# A minibinder for acyl-CoA-binding protein, one mutation at a time

A helical methionine offers its flexible, nonpolar side chain at this site on the acyl-CoA-binding protein of Gammaproteobacteria. Around it lie a loop phenylalanine, an asparagine and positively charged side chains.

Target sequence: MDELTLAFERSQQEVKQLPSRPSNDQLLSLYGLFKQATQGDVTGSAPSVFKMAEHAKYQAWKALIGTDSEECKQRYVELVQSLVRQQG

Starting binder sequence: SRKIEEDRRIIMKAIKNADKNPEDSFLQIALTASERMDILHKEGYSPEERKELLELAEEVLRELREKRKRKGSSKFADLAIAAFEALKAELEQ

Co-folded model of the target and the binder:
């Protein structure tokens, strides 16, 4: 397993241990980066706006269409590292 | 569990802050329900965790409905209520 993928997996555990909940924007960014890194471009149509969380999550993933997996992993790791430093 | 107790604290604070930042606060509540729903579907919860989570969902719905009764209906509050009603329904299956 390469160094970036190990860091990506470690960051997934670190985000669970944060003492304060990240902002909605930070959580949605982490969600989108994770989905793009592991599953690629989003498929299907946007969920109803009346499903608030699902719609926001879909939009965060959709914004990353075309971004390759390695870039998404790197950005995920960097965002988690910044959150750890802010709360450290 | 520690995570469910943390969710309780975060949600009750968001309900209290909702008058100042309604869209952001109610989105935070809905995202919490969505996260628990995703885990329930992907991994599941133990019987004890399901019981704790159901109790949390009932408490959150009670608080949101009481706030709606006092403050009047709001689109974002209704959507957060719907998110937790969906979670509660899944836990009762």

That methionine is the target's M52, and the binder faces it with helices 2 and 4. All structures and binding outcomes here are computer predictions, not measurements. Each design adds one mutation to the baseline, meaning the best binder so far.

## T32R

The binder's T32, in helix 2, only grazes the target's R21. What happens when it becomes arginine?

The design ranks far lower, and T32 stays. No reliable bound arrangement emerges, so the cause is uncertain, but a long, positive side chain would plausibly repel R21.

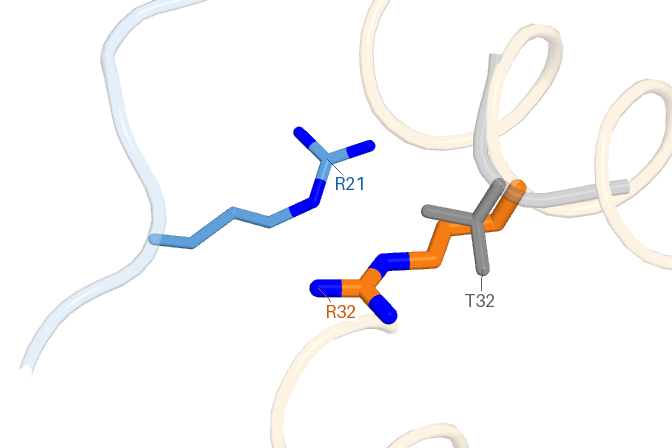
T32R beside target R21, with the old side chain in gray, the new one in orange and the target in blue. Throughout, dashed lines are the polar contacts of just the one model drawn; the text counts only contacts that most of the models share.

## A30Y

In helix 2, the binder's A30 lightly touches the target's M52 and A53. How does tyrosine fare here?

It is expected to reduce affinity sharply and is dropped. The binder cannot be placed with confidence, perhaps because the ring needs more room than the gap between the helices allows.

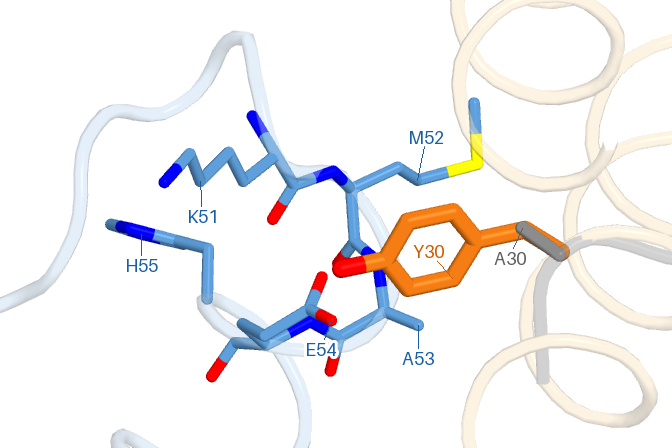
A30Y overlaid on the baseline's pose, near target residues K51 to H55.

## E6Y

The binder's E6, in helix 1, brushes the target's L18 and P19. What does tyrosine do in its place?

This design ranks higher and becomes the baseline. Y6 forms a hydrogen bond to the backbone of the target's R21, and the binder's Q28 gains one to R21 as well. A bulkier, uncharged side chain may suit this loop better than glutamate, though how much the bonds contribute is unclear.

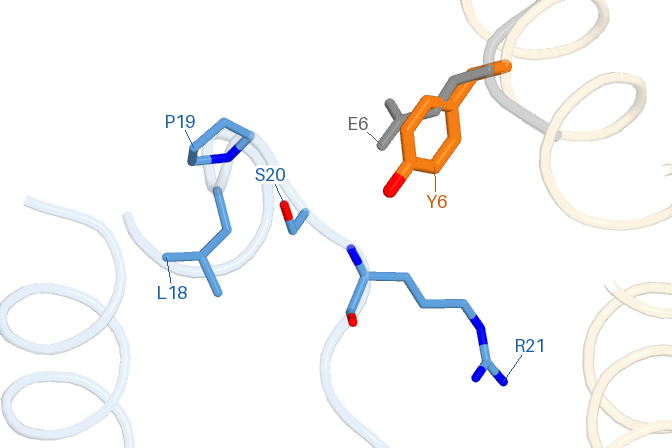
E6Y with target L18, P19, S20 and R21.

## L79I

From helix 4, the binder's L79 rests against the target's F50 and M52. Does a switch to its isomer, isoleucine, matter?

Yes, the design ranks far lower, so leucine remains. The predicted complex is unreliable. Isoleucine branches closer to the backbone, which may put bulk where it fits poorly against this nonpolar pair.

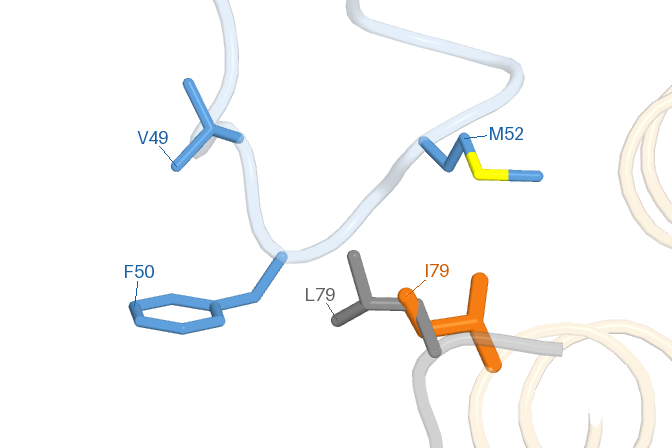
L79I with target V49, F50 and M52.

## L31Q

The binder's L31, in helix 2, nestles among the target's N24, L28, A53 and K57. What if it is glutamine?

A large reduction in affinity is expected, and the mutation is set aside. There is no trustworthy complex to inspect, but burying a polar amide against largely nonpolar surfaces is probably costly.

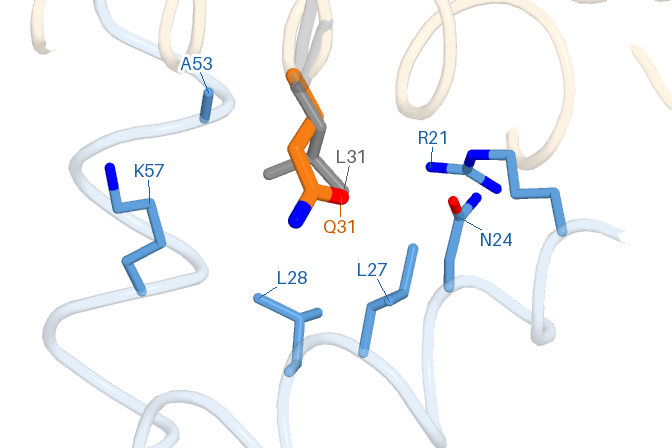
L31Q overlaid on the baseline's pose, with target residues including N24, L28, A53 and K57.

## A80G

The binder's A80, in helix 4, has only marginal contact with the target's M52. What follows from trimming it to glycine?

The design ranks far below the baseline, which keeps alanine. G80 has no consistent contact with the target, and the binder's Q28 loses its hydrogen bond to the target's R21. Glycine tends to destabilize helices, so a looser helix 4 may matter more than these contact changes.

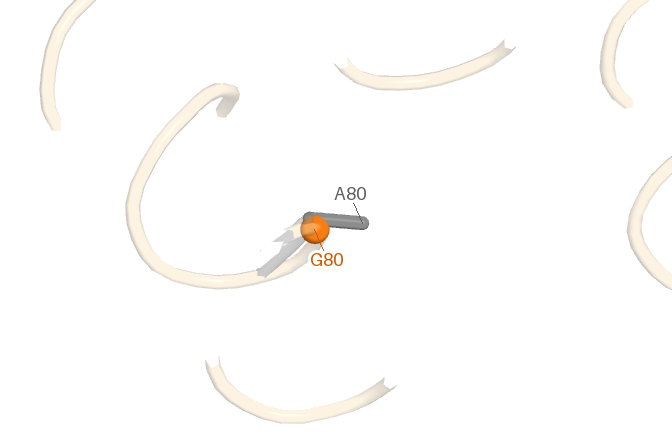
A80G, with no target residue near enough to show.

## Y6M

The binder's Y6 hydrogen-bonds to the backbone of the target's R21. How does methionine compare?

It ranks about the same, and the baseline retains Y6. M6 merely skims the target from L18 to R21, and the hydrogen bond from the binder's Q28 to R21 also disappears. This suggests that neither bond is essential, and that replacing glutamate with something less polar is what counts.

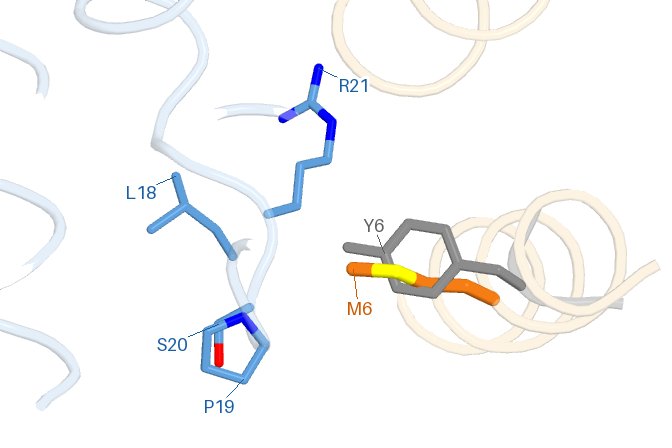
Y6M alongside target residues L18 to R21.

## L31Y

What if the binder's L31, surrounded by the target's N24, L28, A53 and K57, becomes tyrosine?

The mutation is expected to reduce affinity greatly and is not kept. The binder's placement becomes uncertain. Tyrosine is probably too bulky, and together with the glutamine result it points to a hollow suited to a medium-sized, nonpolar side chain.

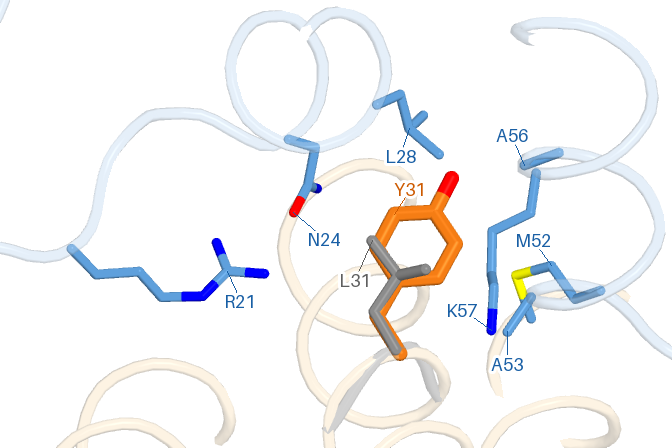
L31Y overlaid on the baseline's pose, among target residues including N24, L28, A53 and K57.

## E23K

The binder's E23, in helix 2, makes no persistent contact with the target. Does reversing its charge with lysine change anything?

It does: the design ranks higher, and E23K is carried forward. K23 has no persistent contact either, and the binder's Q28 loses its hydrogen bond to the target's R21, so the contacts do not explain the gain. An effect on the binder's own charge balance is one possibility.

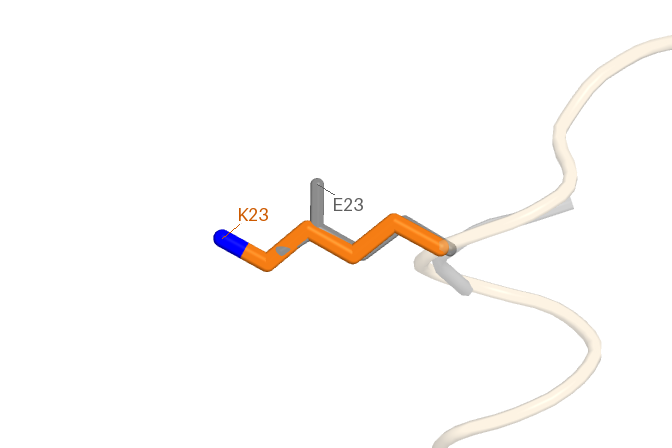
E23K, with no target residue within drawing distance.

## L27H

In helix 2, the binder's L27 lies against the target's N24 and M52. What is the effect of histidine?

The design ranks much lower, leaving L27 in place. No dependable binding mode is predicted. A rigid, polar ring is likely a poor substitute for leucine against the methionine.

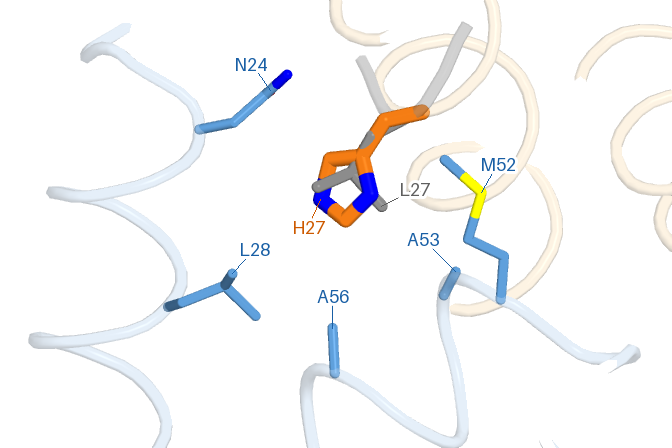
L27H with target N24, L28, M52, A53 and A56.

## L79M

How does methionine fare in place of the binder's L79, which contacts the target's F50 and M52?

It is expected to enhance affinity and joins the baseline. M79 keeps both partners, while the binder's A30 and F76 now press against M52, and its A82 meets F50. An unbranched, flexible chain may let the surfaces settle together more closely than leucine or isoleucine does.

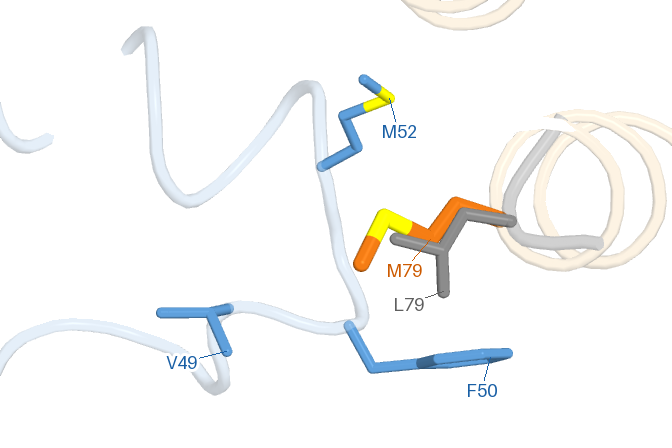
L79M beside target V49, F50 and M52.

## A30F

The binder's A30 now sits snugly against the target's M52. What does phenylalanine do there?

This design ranks far lower, so alanine stays. As with tyrosine, the complex cannot be modelled confidently. Since phenylalanine lacks the hydroxyl group, the size of the ring is the likely problem in both cases.

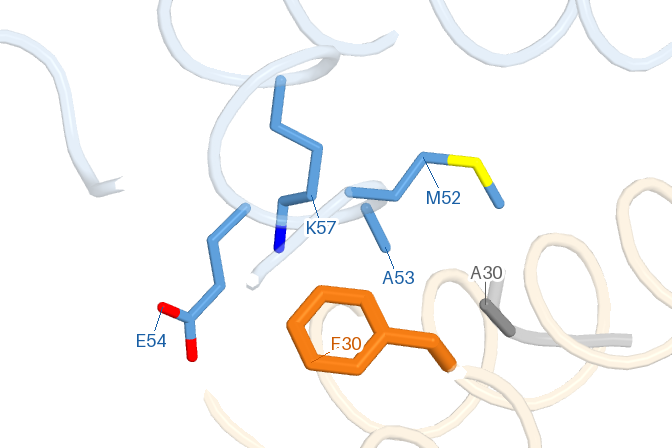
A30F with target M52, A53, E54 and K57.

## Y45F

The binder's Y45 lies in a loop and has no lasting contact with the target. What comes of changing it to phenylalanine?

The ranking is essentially unchanged, and Y45 is retained. F45 does not engage the target either, so the hydroxyl group appears to matter little to predicted binding.

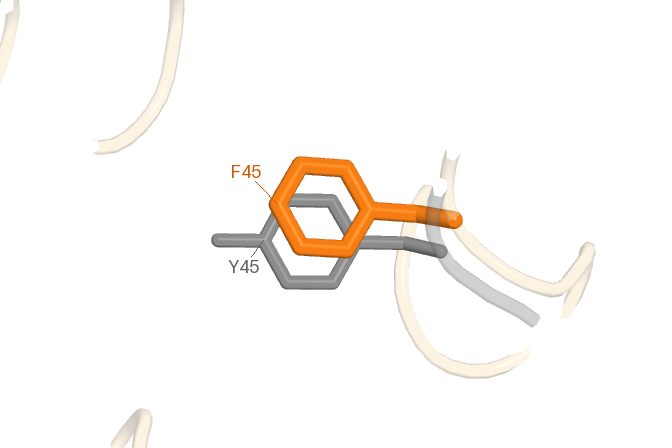
Y45F, with no target residue close enough to appear.

## F26L

In helix 2, the binder's F26 just reaches the target's M52. How does leucine compare?

It ranks much lower and is discarded. L26 actually makes fuller contact with M52, but the binder's A82 loses its contact with the target's F50. The aromatic ring may help hold the binder's helices in position, a role that closer local contact would not replace.

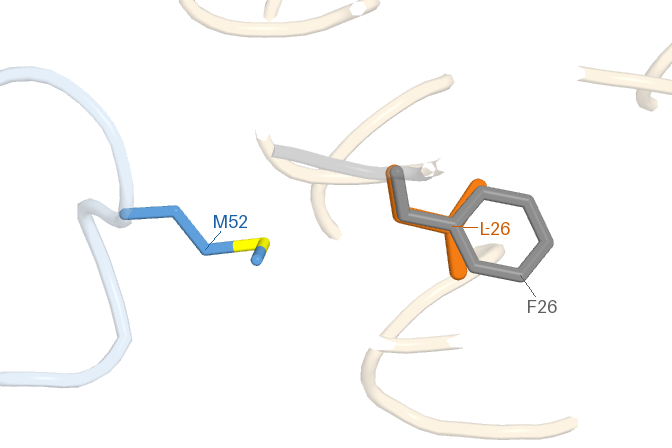
F26L next to target M52.

## F26Y

What if the binder's F26, with its glancing contact on the target's M52, becomes tyrosine?

Predicted affinity holds roughly steady, and the baseline keeps F26. Y26 touches M52 just as lightly. Set beside the leucine result, this suggests that the position needs an aromatic ring and has room for a hydroxyl group.

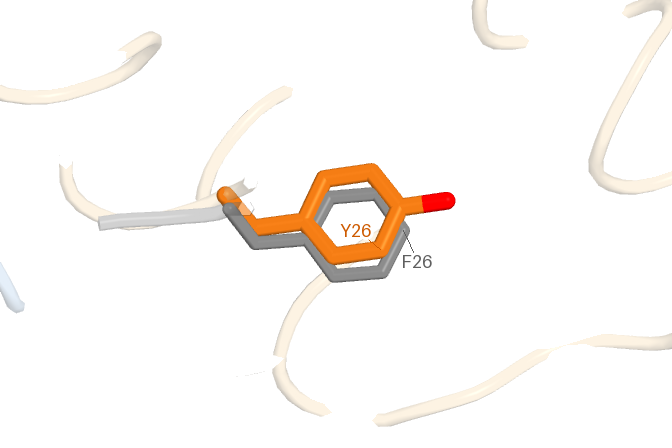
F26Y, with no target residue in drawing range.

## L27K

The binder's L27 leans on the target's N24 and M52. What happens with lysine in its place?

Lysine is expected to reduce affinity substantially, so L27 remains. The prediction yields no convincing complex. As with histidine, the likely cost is a polar group, here a charged one, where the target favors nonpolar contact.

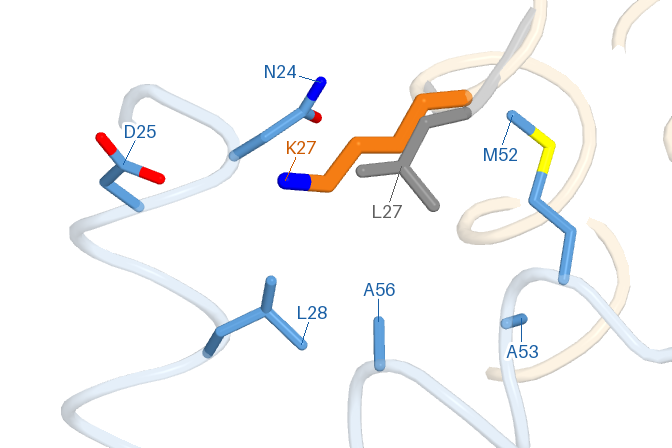
L27K overlaid on the baseline's pose, near target residues including N24, M52 and A56.

## F76L

From helix 4, the binder's F76 lies against the target's M52. Does leucine make a difference?

Hardly any: the design ranks about level with the baseline, which keeps F76. L76 maintains the contact with M52, so nonpolar surface seems sufficient here, with or without a ring.

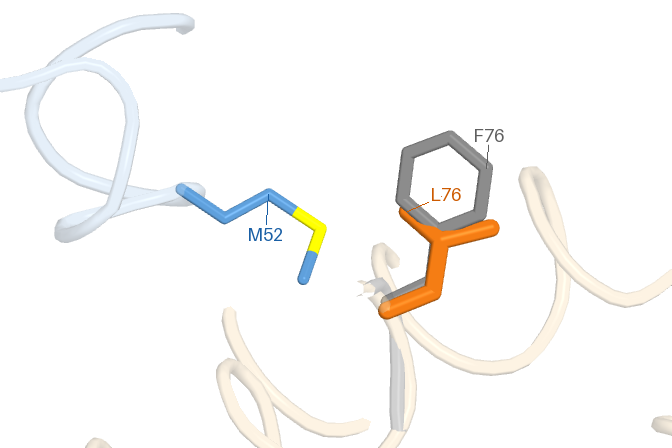
F76L beside target M52.

## T32I

The binder's T32 makes only faint contact with the target's R21. What does isoleucine do there?

The design ranks higher and becomes the baseline. I32 rests against R21, and the binder's E35 gains a salt bridge to that arginine, while its Q28 no longer packs there. Isoleucine probably covers the nonpolar stem of R21 and leaves the charged tip to E35, whereas arginine at position 32 would bring like charges together.

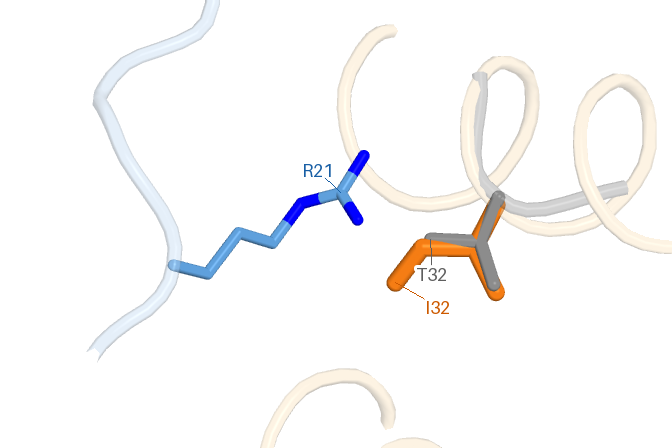
T32I with target R21.

## The best design and what the target favors

Best binder sequence: SRKIEYDRRIIMKAIKNADKNPKDSFLQIALIASERMDILHKEGYSPEERKELLELAEEVLRELREKRKRKGSSKFADMAIAAFEALKAELEQ

This design carries E6Y, E23K, T32I and L79M. It ranks far higher than the start, and its interface is predicted with confidence.

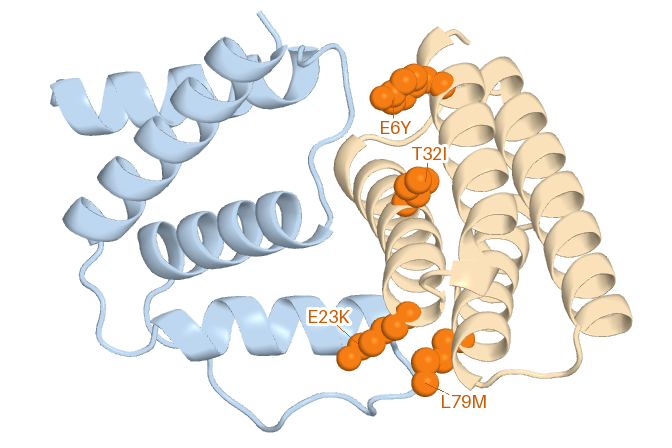
The whole final complex, with the target in pale blue, the binder in pale orange and side chains that differ from the start as orange spheres.

The predictions favor a closely fitted, nonpolar surface around the target's M52 and F50. The binder's F26, L27, A30, F76 and M79 surround M52, while its D78, M79 and A82 meet F50. Shape matters alongside hydrophobicity: binder position 26 prefers an aromatic ring, 30 a small side chain and 79 a flexible methionine, while 76 accepts phenylalanine or leucine. Leucine is the best of the residues tried at 27 and at 31, which fits among the target's N24, L28, A53 and K57.

Around this patch, the modelled interface meets the target's positive charges with acidic side chains. The binder's E35 pairs with the target's R21, which favors nonpolar isoleucine at binder position 32 and uncharged tyrosine or methionine at 6. The target's K57 takes a salt bridge from the binder's D38 and a hydrogen bond from its S34, and the target's N24 hydrogen-bonds with the binder's D24. No mutation tests these acidic residues or S34 directly. Lysine is also preferred to glutamate at binder position 23, for reasons the contacts do not reveal.

In the binder, the predictions argue against aromatic bulk at 30 or 31, polar or charged side chains at 27, glutamine at 31, arginine at 32, leucine at 26, isoleucine at 79 and glycine at 80.